A tryptophan, its broad indole ring set on a helix lined with charged side chains, marks this site. The target is a methylated-DNA-[protein]-cysteine S-methyltransferase DNA binding domain-containing protein from Planctomycetota, possibly just one domain of it.

Target sequence: MASTRAAEVAEVLWELKRAGKVATYTAIARRAGFSAGANGRAMKACLKTIRRDWPHLQWWRAISDDKTVKAGGEQEGHLKEIGIEPSGDPQDGRASLIVEDEAVMNWEAAEETEAAELG

Starting antibody Fv: VH: QVQLQQPGAELVQPGTSVRLSCKASGYTFTNAIMHWVKQRPGQGLEWIGEIDPADGDTNYNEKFKTKATLTVDKSSSTAYMQLSSLTSEDSAVYYCTRALGLLGAFDYWGQGTLVTVSA VL: DIQMTQSPASLSASVGETVTITCRASGNIRNRLAWYQQKQGKSPQLLVYNANKLEDGVPSRFSGSESGTQYSLKINSLQPEDFGSYYCQHRGSYPFTFGSGTKLELK

Co-folded model of the target and the binder:
């Protein structure tokens, strides 16, 4: 069954693309008005729906709360292209990510900038 | 006030290409997604595709993927659609229209450009 | 692709009547449905977004509603300026598909 919050997550992913940033499952779900669930279960369901229904969206900007990805996977490749590199050797098929604070979305800072530009 | 300015008409030969323009004013051009819509005489509306002016990212209706090419010029706040290999099936009014946000409704529309393809 | 089945294709009504136009989505569109009015010779204008939200400046005699995958636009107390064509459009997934339209003619 498709997630009832997938459209809200899609809007958040679009915000991330415009800003050139990433965000954790928990941060995205909070922005979208719901809980990511145990081990990000609700967010994973939303992302599955998004990859099916909005295939052009940059779903890979949503990273798990533990900041790991499938080693050698599609998401890792996309993150490398924007400068987010894995660190060390993969553990159980997953790579840990080096995520600098500047790469992470900060909605409070973005809202202040937007307000200033509007005057 | 938001305005989307389109030329009123284009008369073109079969087999040629035409580039339609849509000049935006009254809002920050990169804050909204530009969409293009086709309407054949006496018929309904067809969504052609969209472009995010901030980075030029596009998404097309598969039906139009080889027919239409969307671009923007940020410096002039102008969106363009090129239609290639014109046939009589391409004779229609073409609207540009904008959406605030990824899934926003189309709140402002251009007046449309009537494209007539005749031998 | 999600199809929007819009009915009726045409409708004749008198000033003061209440009319309802419907669209049925072939799949879940998460209430991402808009209604547009197009008067002859003009571009479409947004009436309702997200199934039941009225666009600013649109008269309150227009309303949108939803039940499952069926969406309705209701026009209470029809006015002479309400005739024209009406289209639904979903934005629940790509591509964003329009209904085939309803031509509303005043008797």
């Amino acid at each position: 069954m498709a997630s009832t919050r997938a459209a809200e997550v899609a809007e958040v992913l679009w915000e991330l693309k415009r800003a050139g940033k990433v965000a954790t499952y928990t941060a995205i779900a909070r922005r979208a008005g719901f809980s990511a669930g145990a081990n990000g279960r609700a967010m994973k369901a939303c992302l599955k729906t998004i990859r099916r229904d909005w295939p052009h969206l940059q779903w890979w900007r949503a990273i798990s709360d533990d900041k790991t990805v499938k080693a050698g996977g599609e998401q890792e490749g996309h993150l490398k292209e924007i400068g987010i590199e894995p660190s060390g050797d993969p553990q159980d098929g997953r790579a840990s990510l080096i995520v600098e604070d500047e790469a992470v979305m900060n909605w409070e800072a973005a809202e202040e900038t937007e307000a200033a530009e509007l005057g | 006030q938001v305005q989307l300015q389109q030329p009123g008409a284009e008369l073109v030969q079969p087999g040629t290409s035409v580039r339609l323009s849509c000049k935006a004013s009254g809002y920050t051009f990169t804050n909204a997604i530009m969409h293009w819509v086709k309407q054949r005489p006496g018929q309904g509306l067809e969504w052609i595709g969209e472009i995010d002016p901030a980075d030029g990212d596009t998404n097309y209706n598969e039906k139009f993927k080889t027919k239409a090419t969307l671009t923007v010029d940020k410096s002039s706040s102008t969106a363009y659609m090129q239609l290639s290999s014109l046939t009589s099936e391409d004779s229609a009014v073409y609207y540009c229209t904008r959406a605030l946000g990824l899934l926003g409704a189309f709140d402002y529309w251009g007046q449309g450009t009537l494209v007539t393809v005749s031998a | 692709d999600i199809q929007m089945t819009q009915s009726p294709a045409s409708l004749s009504a008198s000033v003061g009547e209440t009319v309802t136009i419907t669209c049925r989505a072939s799949g879940n569109i998460r209430n991402r449905l808009a209604w547009y009015q197009q008067k002859q010779g003009k571009s479409p204008q947004l009436l309702v977004y997200n199934a039941n939200k009225l666009e600013d400046g649109v008269p309150s005699r227009f309303s949108g509603s939803e039940s499952g995958t069926q969406y309705s636009l209701k026009i209470n107390s029809l006015q002479p300026e309400d005739f024209g064509s009406y289209y639904c459009q979903h934005r629940g997934s790509y591509p964003f598909t329009f209904g085939s339209g309803t031509k509303l003619e005043l008797k």

Residues are numbered sequentially along each chain, with no antibody scheme applied. Every structure and binding verdict here comes from computation, not experiment.

## Heavy 102

The starting design has no reliable modelled pose, so its contacts are unknown. Is changing heavy leucine 102 to isoleucine good or bad for predicted binding?

Very good, and this becomes the working design. Ile102 nestles against target Ala10, Glu11, Trp14 and Leu57, its backbone hydrogen bonding to Glu11. Its earlier branching may suit this largely nonpolar patch.

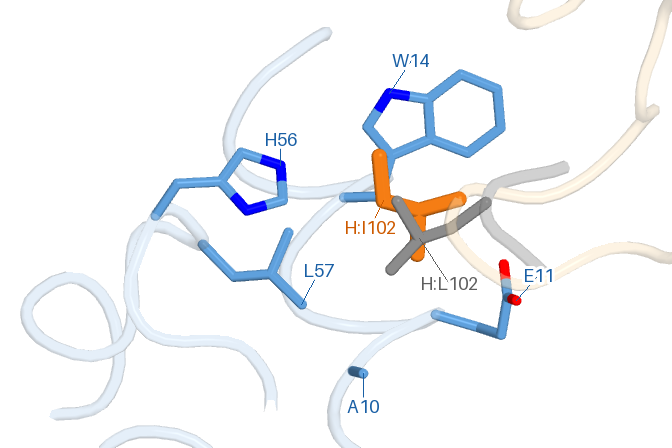
Heavy leucine 102 to isoleucine, old side chain gray and new orange, with target Ala10, Glu11, Trp14 and Leu57 in blue. Only one of the repeated predictions is pictured each time, with dashes for its possible hydrogen bonds; the text goes by what most predictions agree on, which may be fewer bonds.

## Light 30 and 93

Light Arg30 forms a salt bridge with target Asp53 but lies near the like-charged Arg52; light Ser93 touches Asp53. Does changing arginine 30 to tyrosine and serine 93 to proline favour binding?

It does, in the prediction, and both replacements are kept. Tyr30 lies against target Ala7, Thr49, Asp53 and Trp54 and hydrogen bonds to Arg52 and Asp53, while Pro93 still touches Asp53. Light Arg32 gains a salt bridge to target Glu8. Relieving repulsion and stiffening the loop may both help, but their shares cannot be separated.

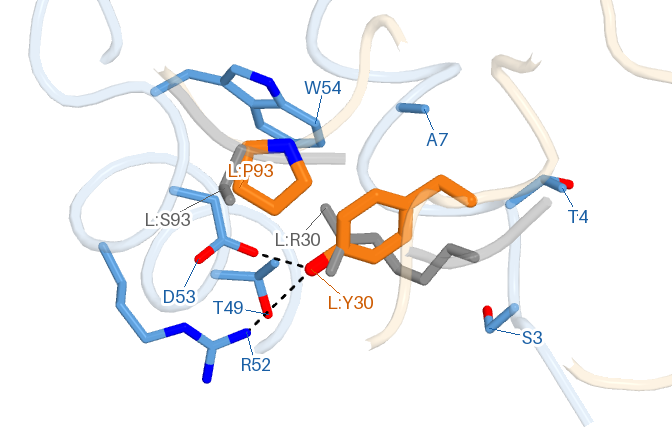
Light arginine 30 to tyrosine and serine 93 to proline, near target Arg52, Asp53 and Trp54.

## Light 91

Light Arg91 only grazes target Trp54. Is binding diminished by changing arginine 91 to tryptophan?

Yes, predicted binding falls, and arginine stays. The new ring also scarcely reaches Trp54, while heavy Asp57 and Thr58 lose hydrogen bonds to target His56. Any harm is probably indirect.

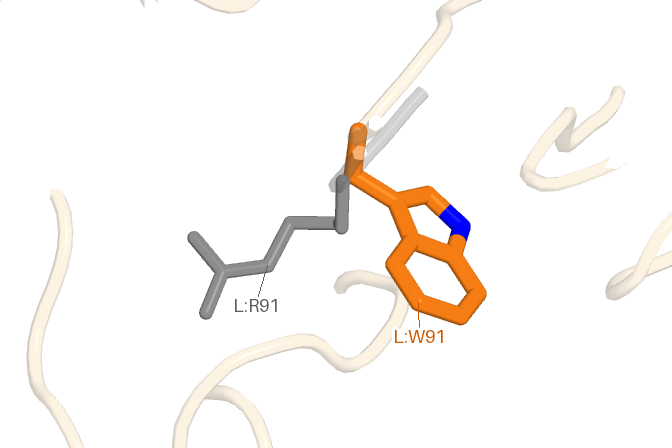
Light arginine 91 to tryptophan, with no target residue near enough to draw.

## Heavy 103

Heavy Leu103 rests against target Ala7 and Trp54, its backbone bonding to Glu11. Does changing leucine 103 to phenylalanine improve or worsen binding?

It worsens it in the model, so leucine remains. The ring touches more of the target, adding Ala10 and Glu11, but heavy residues 102 and 103 both lose their backbone bonds to Glu11, and bonds to His56 go too. The extra bulk may push the loop out of position.

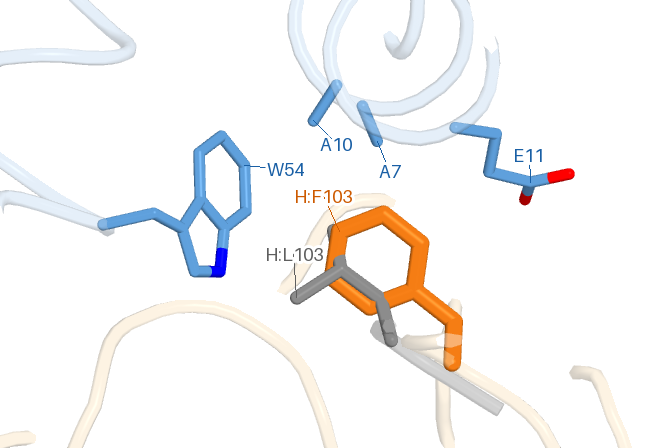
Heavy leucine 103 to phenylalanine, among target Ala7, Ala10, Glu11 and Trp54.

## Light 32

Light Arg32 touches target Ala7 and pairs with Glu8. Is changing arginine 32 to isoleucine good or bad for binding?

Neither, by prediction, and the working design stands. Ile32 meets target Trp54 instead, and heavy Asp52 gains a hydrogen bond to Trp14. These may offset the lost salt bridge and lost bonds to His56.

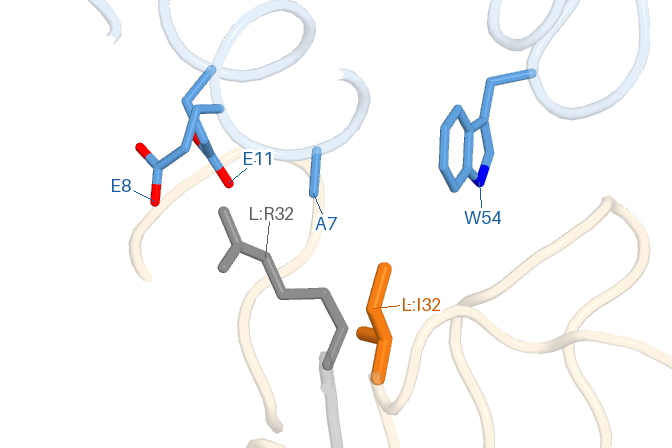
Light arginine 32 to isoleucine, with target Ala7, Glu8, Glu11 and Trp54.

## Heavy 103 and light 94

Heavy Leu103 contacts target Ala7, Glu11 and Trp54; light Tyr94 leans on Trp54 and bonds backbone to backbone with Asp53. Does changing leucine 103 to glutamate and tyrosine 94 to glutamate favour binding?

It strongly disfavours predicted binding, and both are dropped. Glu94 preserves tyrosine's contacts. Glu103 keeps its backbone bond but loses the nonpolar contacts and sits close to target Glu11, making repulsion there the likelier culprit.

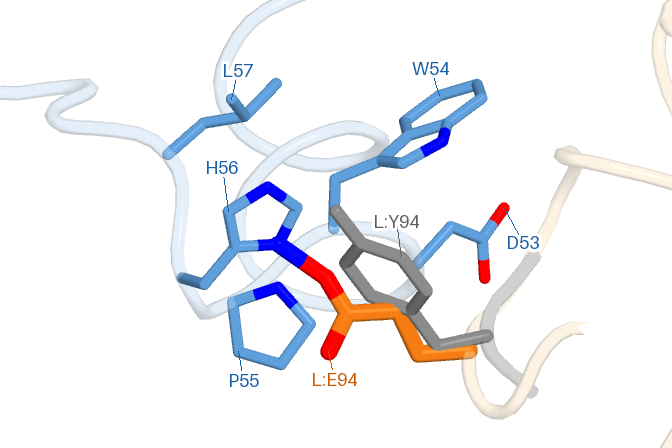
Light tyrosine 94 to glutamate, beside target Asp53, Trp54 and His56.

## Heavy 58 and 101

Heavy Thr58 bonds through its backbone to target His56, and heavy Gly101 just brushes Glu11 and Trp14. Is binding diminished by changing threonine 58 to histidine and glycine 101 to tyrosine?

No, predicted binding is about level, and neither is adopted. His58 makes no lasting target contact, and Tyr101, despite its size, engages no more than glycine. The His56 bond appears dispensable.

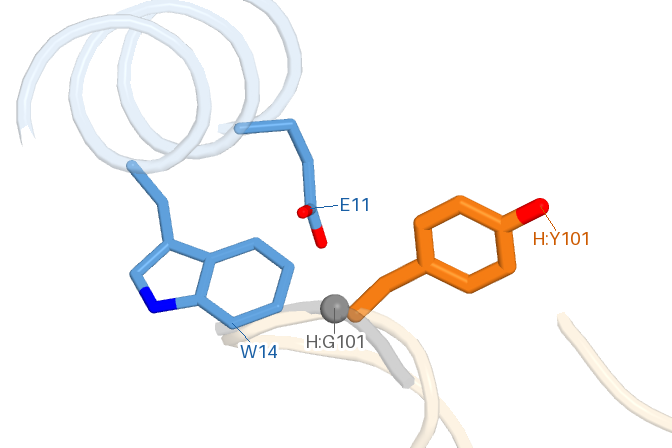
Heavy glycine 101 to tyrosine, near target Glu11 and Trp14.

## Heavy 33 and light 30

Heavy Ile33 sits against target Trp14, and light Tyr30 spans Ala7, Thr49 and Arg52 through Trp54. Does changing isoleucine 33 to threonine and tyrosine 30 to methionine improve or worsen binding?

It worsens the prediction greatly, and both are discarded. Thr33 still meets Trp14, but Met30 touches only target Ser3 and Trp54, without tyrosine's hydrogen bonds. That loss is a plausible cause, though the smaller, more polar threonine may contribute.

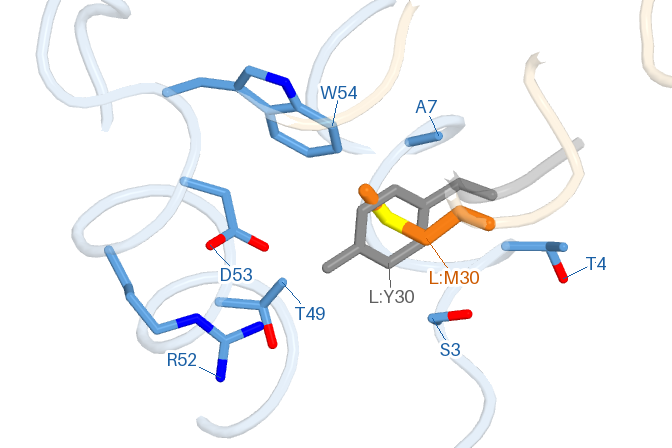
Light tyrosine 30 to methionine, with target Ser3, Arg52, Asp53 and Trp54.

## Heavy 52 and 101

Heavy Asp52 touches target Trp14 and pairs with Lys17, while heavy Gly101 hardly reaches Glu11 or Trp14. Is changing aspartate 52 to glutamate and glycine 101 to serine good or bad for binding?

Good, in the model, and both join the working design. The longer Glu52 keeps aspartate's contacts and adds a hydrogen bond to Trp14. Ser101 bonds to Glu11 and lies against Trp14. Together these gains seem to outweigh the bonds that heavy Asp57 and Thr58 lose to target His56.

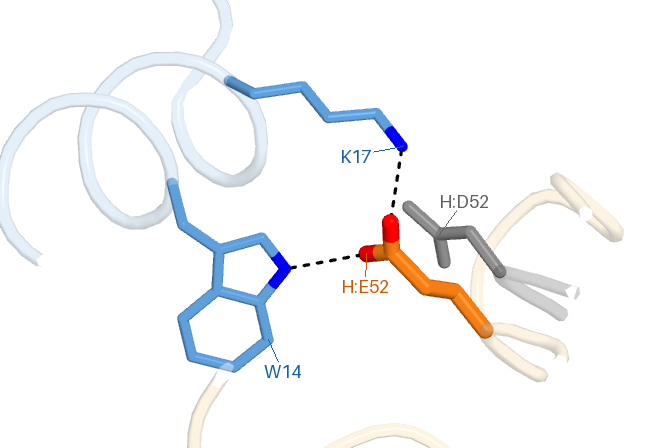
Heavy aspartate 52 to glutamate, facing target Trp14 and Lys17.

## Light 30 and 92

Light Tyr30 hydrogen bonds to target Arg52 and Asp53, and the backbone of light Gly92 to Trp54. Does changing tyrosine 30 to leucine and glycine 92 to tyrosine favour binding?

It disfavours modelled binding, so neither is kept. Tyr92 bonds to Asp53 and touches Trp54, but glycine's backbone bond is gone and Leu30 reaches only target Ser3. A tyrosine at 92 apparently cannot stand in for the one at 30.

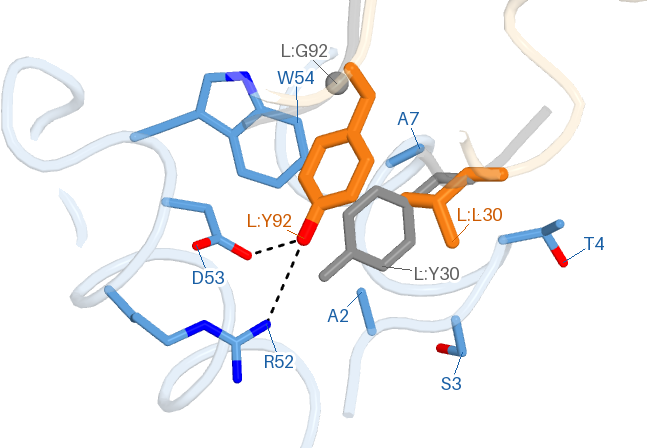
Light tyrosine 30 to leucine and glycine 92 to tyrosine, near target Ser3, Asp53 and Trp54.

## Light 94

Light Tyr94 offers its ring to target Trp54 and its backbone to Asp53. Is binding diminished by changing tyrosine 94 to asparagine?

No, it is predicted to be much the same, and tyrosine stays. Asn94 gives up the Trp54 contact but holds the backbone bond, suggesting that the ring adds little.

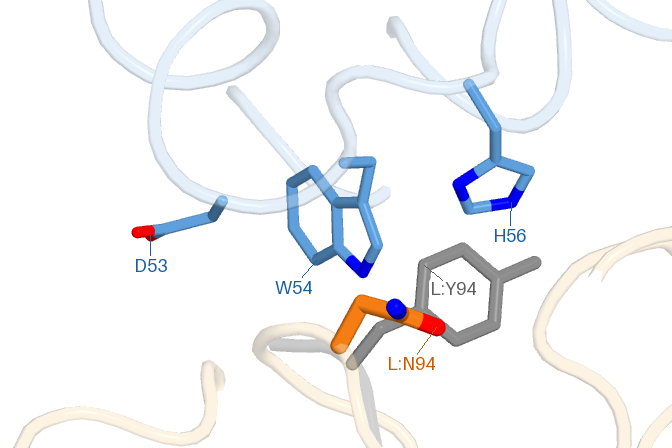
Light tyrosine 94 to asparagine, with target Asp53, Trp54 and His56.

## Light 92 and 94

Light Gly92 and Tyr94 make backbone bonds to target Trp54 and Asp53, respectively. Does changing glycine 92 to arginine and tyrosine 94 to arginine improve or worsen binding?

It worsens computed binding sharply, and both are set aside. Arg92 pairs with Asp53 but approaches the positive target Arg52, while Arg94 turns to His56. Both backbone bonds vanish, which, along with the repulsion, probably outweighs the new salt bridge.

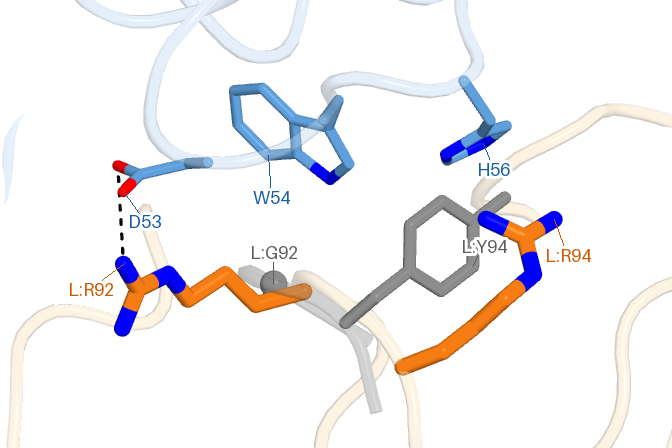
Light glycine 92 to arginine and tyrosine 94 to arginine, beside target Asp53, Trp54 and His56.

## Heavy 102 and light 30

Heavy Ile102 touches target Glu11, Trp14 and Leu57 and bonds to Glu11 through its backbone; light Tyr30 bonds to Arg52 and Asp53. Is changing isoleucine 102 to proline and tyrosine 30 to glutamate good or bad for binding?

Very bad, by prediction, and the working design is unchanged. Proline has no backbone NH to donate, and the Glu11 bonds from heavy 102 and 103 both disappear. Glu30 contacts only target Ser3. Either loss could account for the decline.

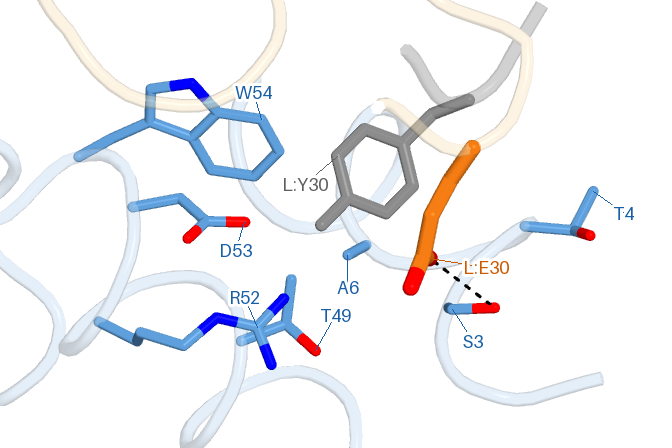
Light tyrosine 30 to glutamate, with target Ser3, Arg52, Asp53 and Trp54.

## Heavy 57

Heavy Asp57 forms a salt bridge with target Lys17. Does changing aspartate 57 to serine favour or disfavour binding?

It does neither in the model, and aspartate is retained. Ser57 hydrogen bonds to Lys17 instead. With heavy Glu52 and Asp55 also pairing with that lysine, this charge may be redundant.

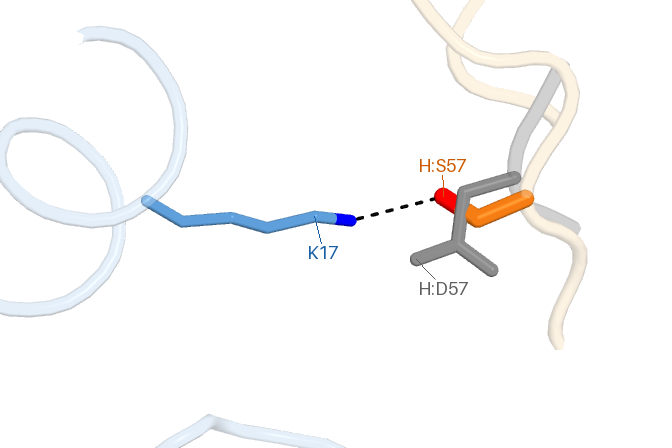
Heavy aspartate 57 to serine, next to target Lys17.

## Light 31 and 94

Light Asn31 touches target Thr4, and light Tyr94 contacts Asp53 and Trp54. Is binding diminished by changing asparagine 31 to threonine and tyrosine 94 to tryptophan?

No, the prediction is about unchanged, and neither is carried forward. Thr31 only skims Thr4, while Trp94 trades Trp54 for His56 and keeps the backbone bond to Asp53. Both positions seem to allow some latitude.

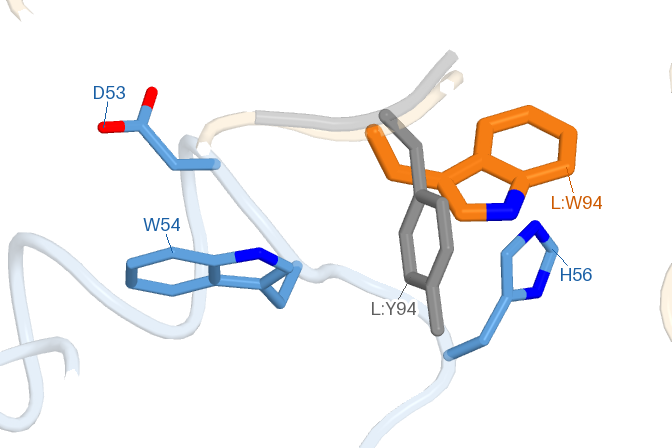
Light tyrosine 94 to tryptophan, near target Asp53, Trp54 and His56.

## Heavy 33 and light 30

Heavy Ile33 lies against target Trp14, and light Tyr30 covers the patch around Asp53. Does changing isoleucine 33 to valine and tyrosine 30 to arginine improve or worsen binding?

It worsens predicted binding, and both are left out. Val33 still touches Trp14, but Arg30 reaches only target Ser3, and light Arg32 loses its bridge to Glu8. Losing tyrosine again looks costly, though valine's share is unknown.

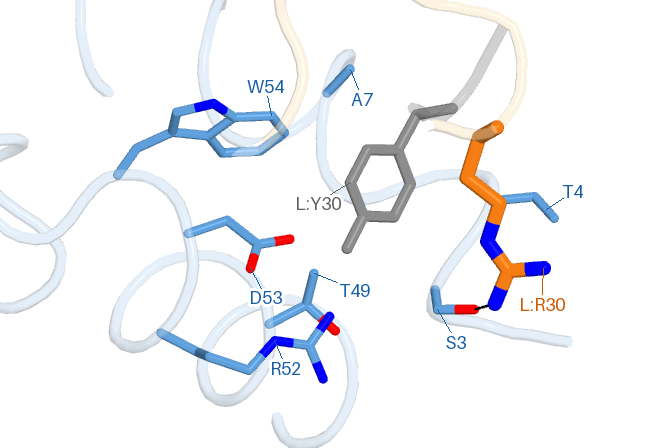
Light tyrosine 30 to arginine, with target Ser3, Arg52, Asp53 and Trp54.

## What does this target want?

The best design carries heavy Glu52, Ser101 and Ile102 with light Tyr30 and Pro93. It has a confidently modelled interface and is predicted to bind far better than the start.

Final sequence: VH: QVQLQQPGAELVQPGTSVRLSCKASGYTFTNAIMHWVKQRPGQGLEWIGEIEPADGDTNYNEKFKTKATLTVDKSSSTAYMQLSSLTSEDSAVYYCTRALSILGAFDYWGQGTLVTVSA VL: DIQMTQSPASLSASVGETVTITCRASGNIYNRLAWYQQKQGKSPQLLVYNANKLEDGVPSRFSGSESGTQYSLKINSLQPEDFGSYYCQHRGPYPFTFGSGTKLELK

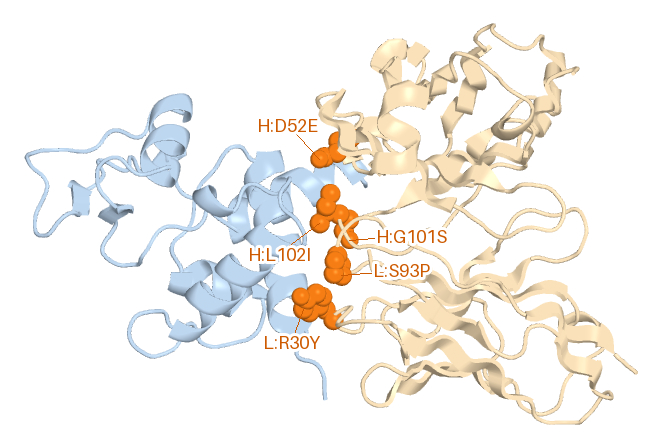
The final complex, target pale blue and binder pale orange, with side chains that differ from the start as orange spheres.

Around target Glu11 and Trp14, the predictions favour isoleucine at heavy 102 and leucine at heavy 103, both with backbones free to bond to Glu11. They also favour a small hydroxyl at heavy 101 together with glutamate at heavy 52, which reaches both Trp14 and Lys17. Heavy Ile33 gives Trp14 further nonpolar cover.

Around target Arg52, Asp53 and Trp54, they favour tyrosine at light 30, which combines a broad ring with hydrogen bonding, plus glycine at light 92 and proline at 93. Every variant lacking that tyrosine fares worse, though each has another change too. Light 31, 32 and 94 and heavy 57 and 58 look more forgiving.

The predictions argue against bulky rings at heavy 103 or light 91, negative charge beside target Glu11, positive charge beside target Arg52, and replacements that break the backbone bonds to target Glu11, Asp53 and Trp54.